The binder covered a surface made of a helix, the neighbouring strands and a stretch of loop on the target, a DUF2794 domain-containing protein from Rhodospirillales. The binder itself was a minibinder of 76 residues. All structures and binding effects described here were predicted by computer, and none was measured in an experiment.

Target sequence: MAQVIRLADRKKRGAPVYFNRAELNALLAVYSRFVAKGEWRDYGIAHEPGMARFSVHRHTHETAQYTVVKLAPRGPNAAPEYLLFEGDKRIRRSTSLLDLLNLFDKPVRLISS

Starting binder sequence: MREITFTLRLGDDEIPLSGPAEMILRLGIKMARDLIEYRRAIRSDPFAKPDWEEEEIEELEEALRNLREALKEEEQ

In the starting model, the binder's strands lay against N25, L28, A29 and S32 of the target helix. The binder's first helix ran across target L24, L28, Y31 and V35 and reached the strand residues D42, Y43, I45 and H47. A binder loop and the second helix met target Y18 and R21. Each variant carried one or more swaps in the binder and was compared with the reference, the best design up to that point, which at first was the starting design.

The first variant was A41R. The alanine, in the binder's first helix, only grazed target Y18 and H47. The swap was predicted to leave the binder about as able to bind, and it was not kept. The arginine lay against H47, while the backbone hydrogen bond from binder P16 to target S32 disappeared. Position 41 appeared to have room for a long side chain without gaining from it.

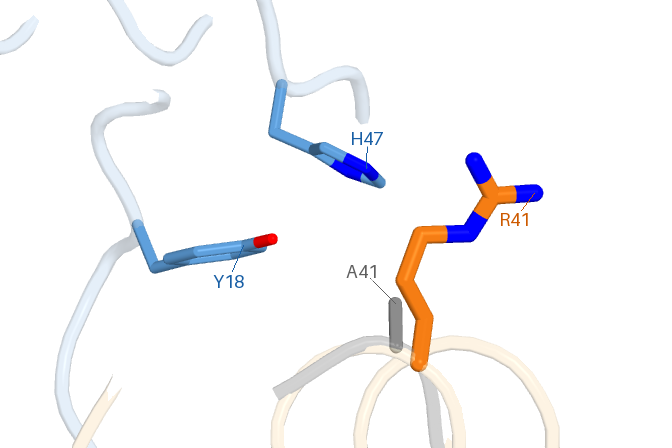
A41R beside target Y18 and H47, with the old side chain in gray, the new one in orange and target residues in blue. Each close-up shows one of several predicted models, with close polar atoms joined by dashes; the text goes by what most predictions agree on, which may be fewer bonds.

L27M changed a first-helix leucine that rested on target Y31, V35 and Y43. In the model, it made the binder neither more nor less sticky, and the reference stayed. Methionine still met Y31 and V35 but reached target R41 in place of Y43, probably an even trade between similarly sized nonpolar side chains.

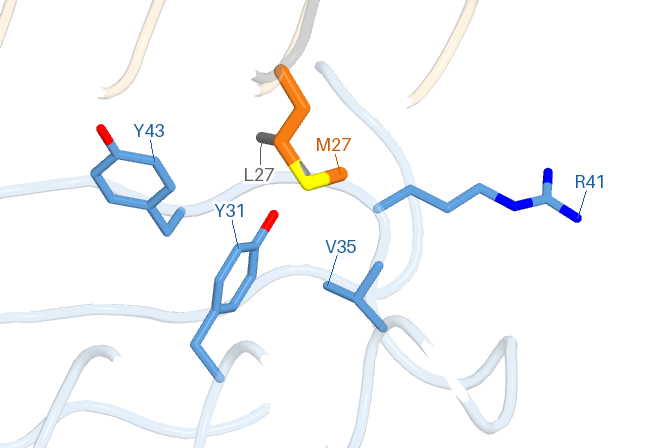
L27M with target Y31, V35, R41 and Y43.

L27Q+D51E changed that same leucine together with a loop aspartate, which touched target R21 and hydrogen-bonded to its backbone. Introduced into the reference, the pair was predicted to loosen binding greatly and was discarded. Q27 formed hydrogen bonds to target Y31 and the R41 backbone. E51 kept the backbone bond to R21 and also met target N20, while binder L10 moved from target N25 toward R21. These contacts did not explain so large a loss, and neither swap could be singled out.

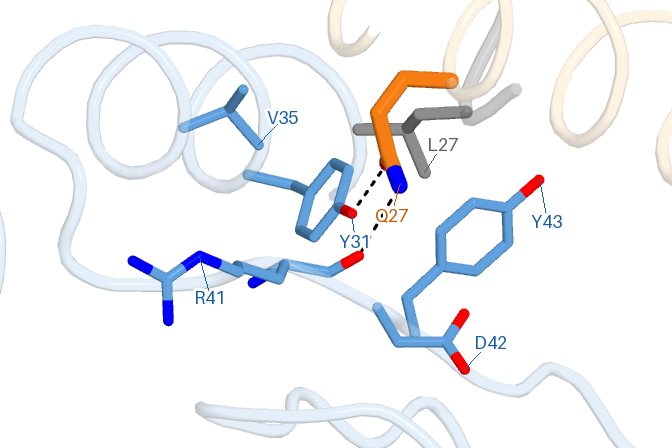
L27Q with target Y31, V35, R41, D42 and Y43.

I15F+I24F replaced two isoleucines. I15, in the second strand, sat on target L28 and A29, and I24, in the first helix, just brushed target V35. The pair was predicted to weaken binding sharply and was dropped. F15 kept the old partners and F24 reached target V35 and A36, but binder L10, P16 and M31 lost their contacts with target N25, S32 and Y31, respectively. One or both rings may have been too bulky for the binder to sit as before.

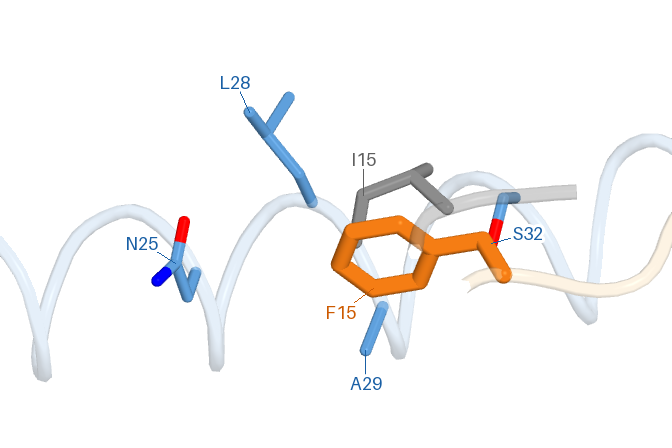
I15F with target N25, L28, A29 and S32.

D51Q altered only the loop aspartate that lay against target R21 and bonded to its backbone. Predicted affinity stood far below that of the reference, which remained in place. Glutamine preserved the backbone bond but leaned on target N20 instead of R21. Losing a negative charge near an arginine might have mattered, yet the glutamate in L27Q+D51E had kept that charge and also fared badly. The short reach of aspartate may therefore have been important to the fit of this loop.

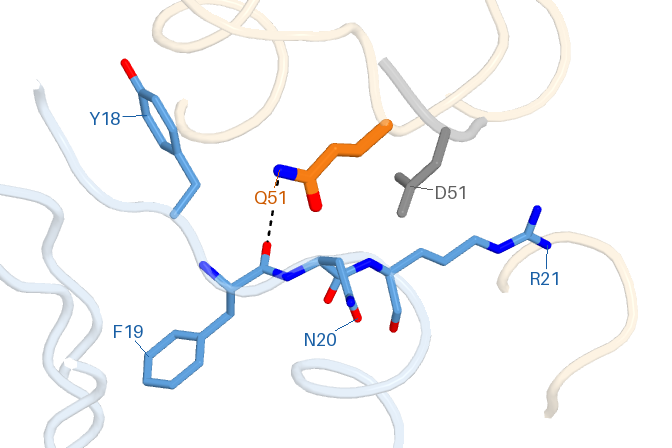
D51Q with target Y18, F19, N20 and R21.

P16D+A41I combined a change at the strand proline, whose backbone hydrogen-bonded to target S32, with another at the alanine near target Y18 and H47. The computed result: binding roughly flat, and no change of reference. D16 hardly met S32, whereas I41 nestled against both target rings. A loss and a gain may have cancelled, or neither position mattered much.

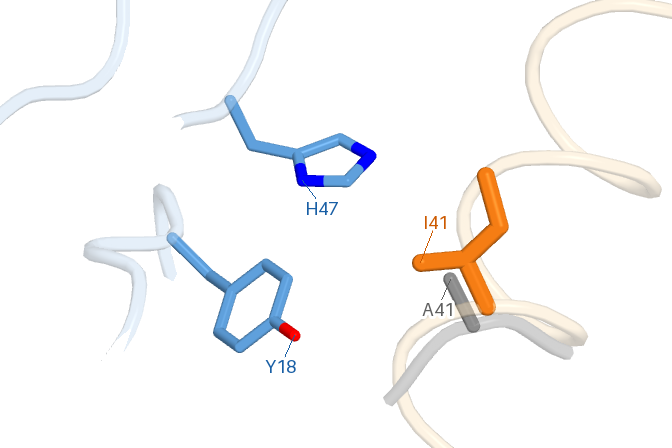
A41I with target Y18 and H47.

M31R+E56K put positive charges at two sites. M31, in the first helix, lay among target L28, Y31 and Y43, and E56, in the second, formed a salt bridge with target R21. The variant was expected to be far less able to bind and was rejected. The model could not place the binder reliably, so there were no new contacts to read. Burying a charge in a nonpolar patch and facing an arginine with a lysine were both plausible causes.

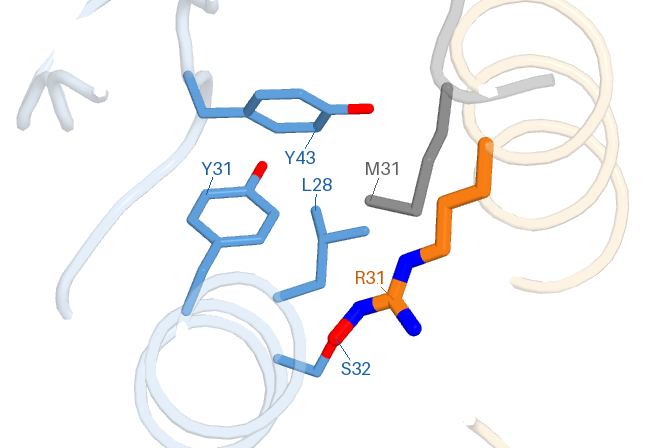
M31R with target L28, Y31, S32 and Y43.

P50D replaced a loop proline that had no lasting contact with the target. It rendered the modelled binder stickier, and this variant became the reference. The aspartate made no lasting contact either, but its neighbours did: binder D51 now touched target N20, and binder W52 settled on target R21 and L24. An unfavorable approach of binder R39 to R21 also vanished, although binder I15 and L35 lost touch with target A29 and L24, respectively. Removing the rigid proline probably let the loop fit better, so the benefit seemed indirect.

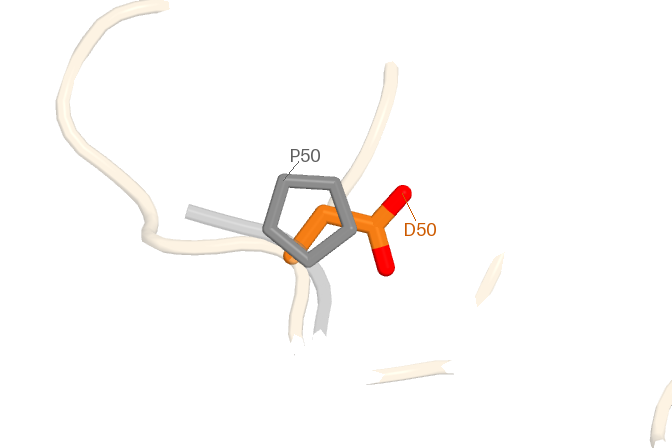
P50D, with no target residue near enough to be drawn.

M31I, built on the reference that now carried P50D, changed the methionine lying among target L28, Y31 and Y43. It was predicted to preserve binding and was not adopted. Isoleucine held on to L28 and Y43 but no longer reached Y31. Nonpolar character seemed to count for more here than exact shape.

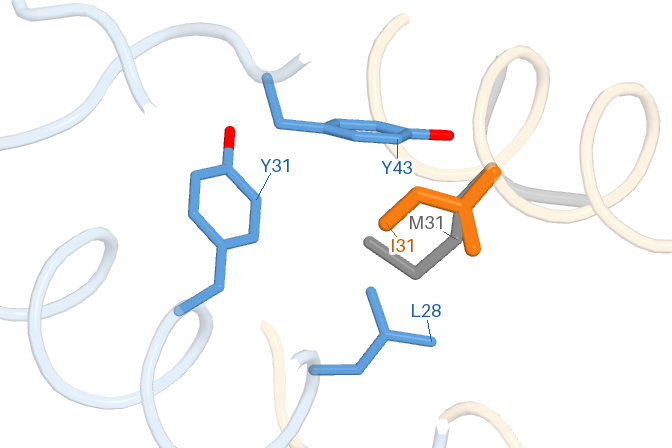
M31I with target L28, Y31 and Y43.

I15T+I24V shortened two side chains, the strand isoleucine on target L28 and the helix isoleucine that skimmed target V35. The pair was predicted to weaken binding and was set aside. T15 still touched L28, but V24 had no stable partner. Binder D13 also lost its hydrogen bond to target N25, and binder M23 its contact with target R41. A polar hydroxyl may have suited the leucine poorly, though the change at position 24 could also have contributed.

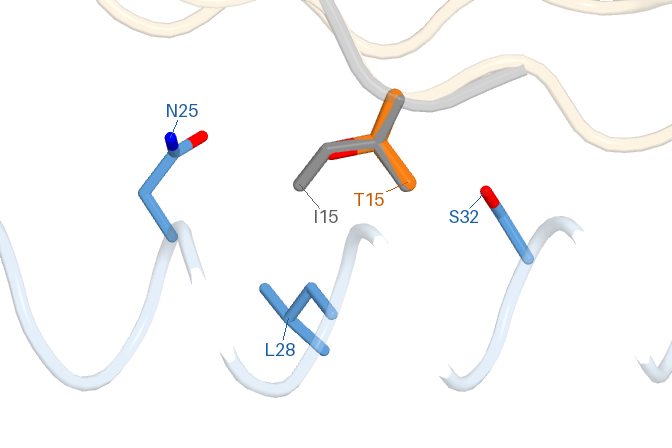
I15T with target N25, L28 and S32.

M23F+L27Q changed neighbouring turns of the first helix, where M23 touched target R41 and L27 rested on target Y31, V35 and Y43. Computed affinity stood above that of the reference, so both swaps were carried forward with P50D. F23 lay against V35 and R41, and Q27 hydrogen-bonded to Y31 and the R41 backbone. The ring may have covered the valine that leucine had left, while the amide satisfied nearby polar groups. Neither swap was tried alone, so the credit belonged to the pair. Still, glutamine at 27 was evidently tolerable in this setting, which cast more suspicion on D51E in the earlier pairing.

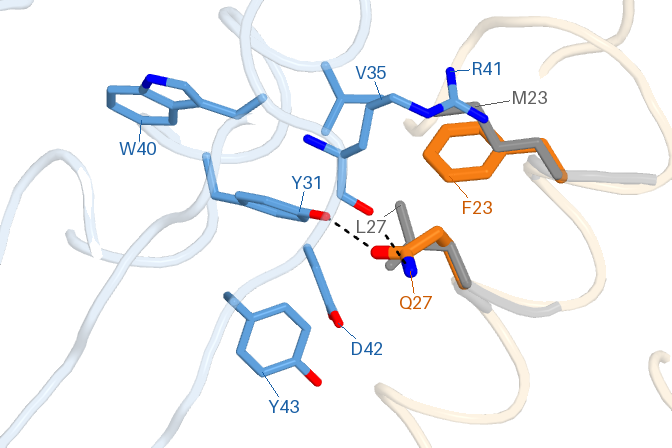
M23F+L27Q with target Y31, V35, W40, R41, D42 and Y43.

Y38I+F47E came next. Y38, in the first helix, touched target Y18, L24, I45 and H47 and hydrogen-bonded to the backbone of target F19, while F47, in the loop, had no persistent partner. The prediction: binding about even with the reference, so neither swap was retained. I38 kept L24, I45 and H47 but gave up Y18 and the hydrogen bond, and E47 stayed clear of the target. Binder K30 also lost its salt bridge to target D42. A well-connected residue thus appeared replaceable, perhaps because most of its nonpolar contact survived, although F47E could have masked a cost.

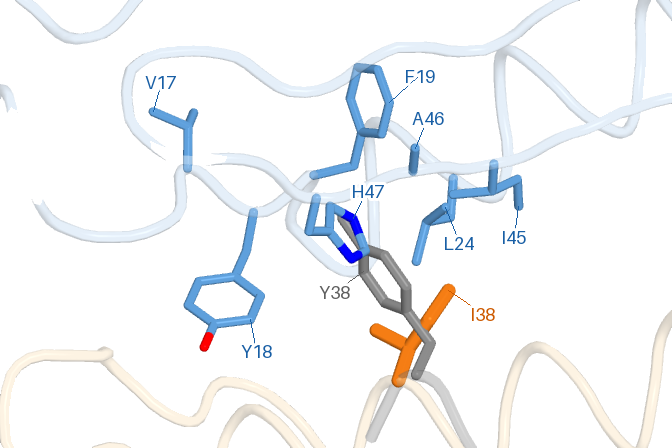
Y38I with target V17, Y18, F19, L24, I45, A46 and H47.

Q27R+E56K replaced the glutamine bonded to target Y31 and the R41 backbone, along with the glutamate paired with target R21. The variant was expected to be less able to bind and was not kept. R27 retained the backbone bond but lost Y31, K56 scarcely reached R21, and binder F23 slipped off target V35. Both swaps put positive charge near a target arginine, so either could have been responsible.

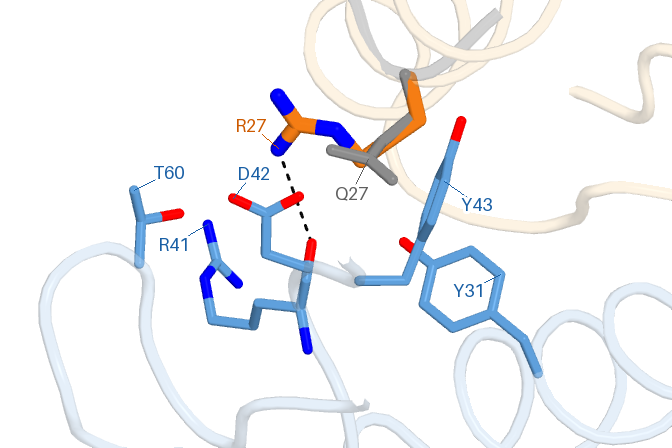
Q27R with target Y31, R41, D42, Y43 and T60.

D34W changed a first-helix aspartate that hydrogen-bonded to target Y43. It made the binder much less sticky in the model and was discarded. Tryptophan leaned on target I45, the bond to Y43 was gone, and binder A41 and D51 lost touch with target H47 and N20, respectively. The new nonpolar contact apparently could not make up for a well-placed hydrogen-bond acceptor, and the large ring may have nudged the helix aside.

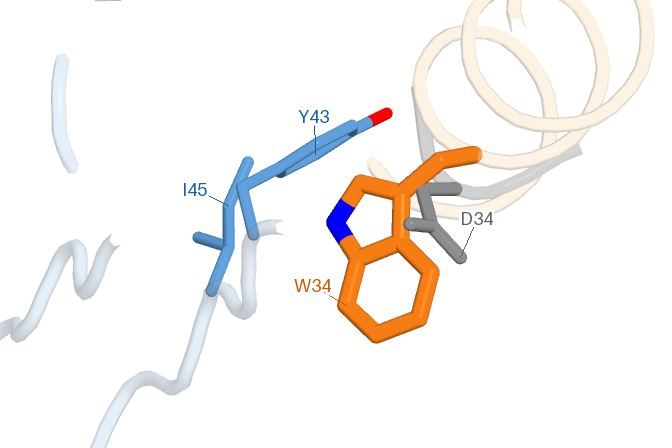
D34W with target Y43 and I45.

I15V trimmed the strand isoleucine that sat on target L28. Introduced into the reference, it was predicted to maintain binding and was not taken forward. Valine still met L28, though binder W52 no longer touched target L24. Valine resembles threonine in shape, which suggested that the loss with I15T+I24V came from polarity at 15 or from the swap at 24, rather than from a shorter side chain at 15.

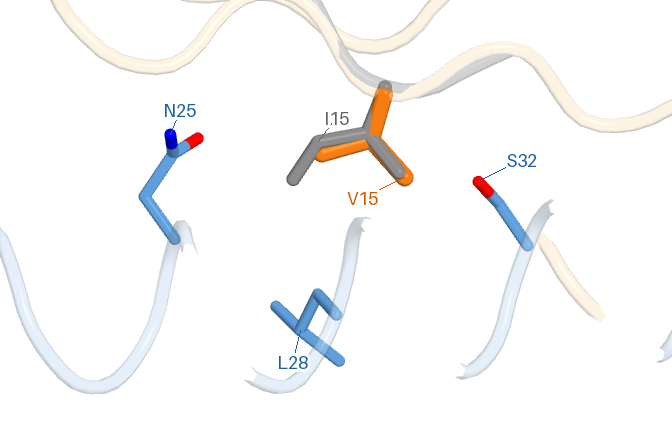
I15V with target N25, L28 and S32.

D51Y returned to the loop aspartate, which now touched target N20 and R21 and bonded to the R21 backbone. The swap was predicted to weaken binding, and the reference stayed. Tyrosine met only N20, and binder E56 no longer lay snugly against R21. Every variant with a larger residue at 51 had fared worse, consistent with a site suited to a compact, acidic side chain.

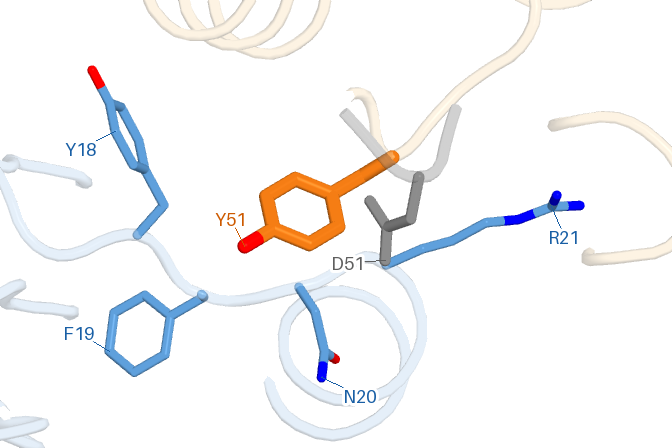
D51Y with target Y18, F19, N20 and R21.

L35D changed a first-helix leucine that rested on target L28. Predicted affinity fell far below that of the reference, and the swap was rejected. Aspartate left L28 and only grazed target L24. Binder Y38, A41 and A48 lost contact with target I45, H47 and Y18, respectively, and binder R39 again came close to target R21. A carboxylate beside leucines gives up water without finding a polar partner, which probably unsettled this whole stretch.

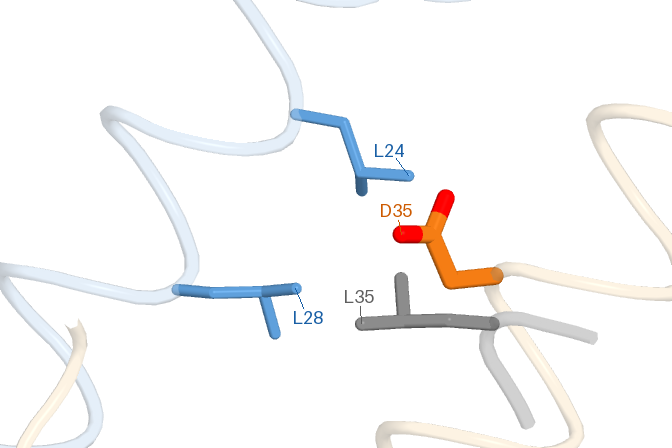
L35D with target L24 and L28.

The best design overall was the starting binder with M23F+L27Q+P50D. It was predicted to bind better than the start, and its interface was modelled with confidence.

Final binder sequence: MREITFTLRLGDDEIPLSGPAEFILRQGIKMARDLIEYRRAIRSDPFAKDDWEEEEIEELEEALRNLREALKEEEQ

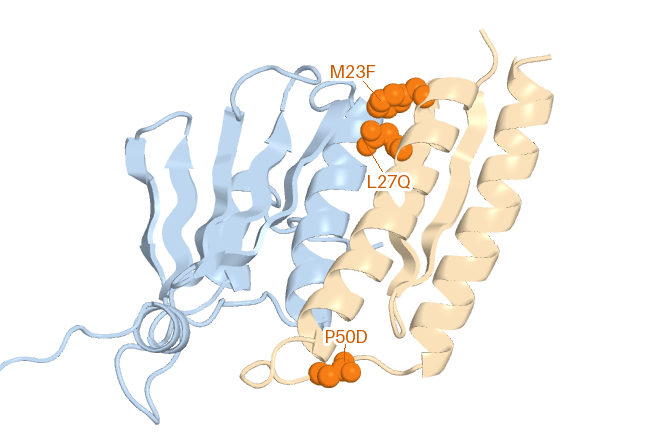
The final complex, with the target in pale blue, the binder in pale orange and the side chains that differ from the start as orange spheres.

Taken together, the predictions favored a nonpolar core over target L28, with leucine at binder position 35, methionine or isoleucine at 31, and isoleucine or valine at 15. Around that core they favored well-placed polar groups: binder D34 bonded to target Y43, and F23 with Q27 along target Y31, V35 and R41. Near target R21 they favored aspartate at binder 51, aspartate over proline at 50, and probably glutamate at 56, although that position was never changed alone. Binder positions 16, 38, 41 and 47 seemed more forgiving. The changes to avoid, by these predictions, were charge in the nonpolar core, larger side chains at binder 34 or 51, aromatic rings at 15 and 24 together, and probably added positive charge facing the target's arginines.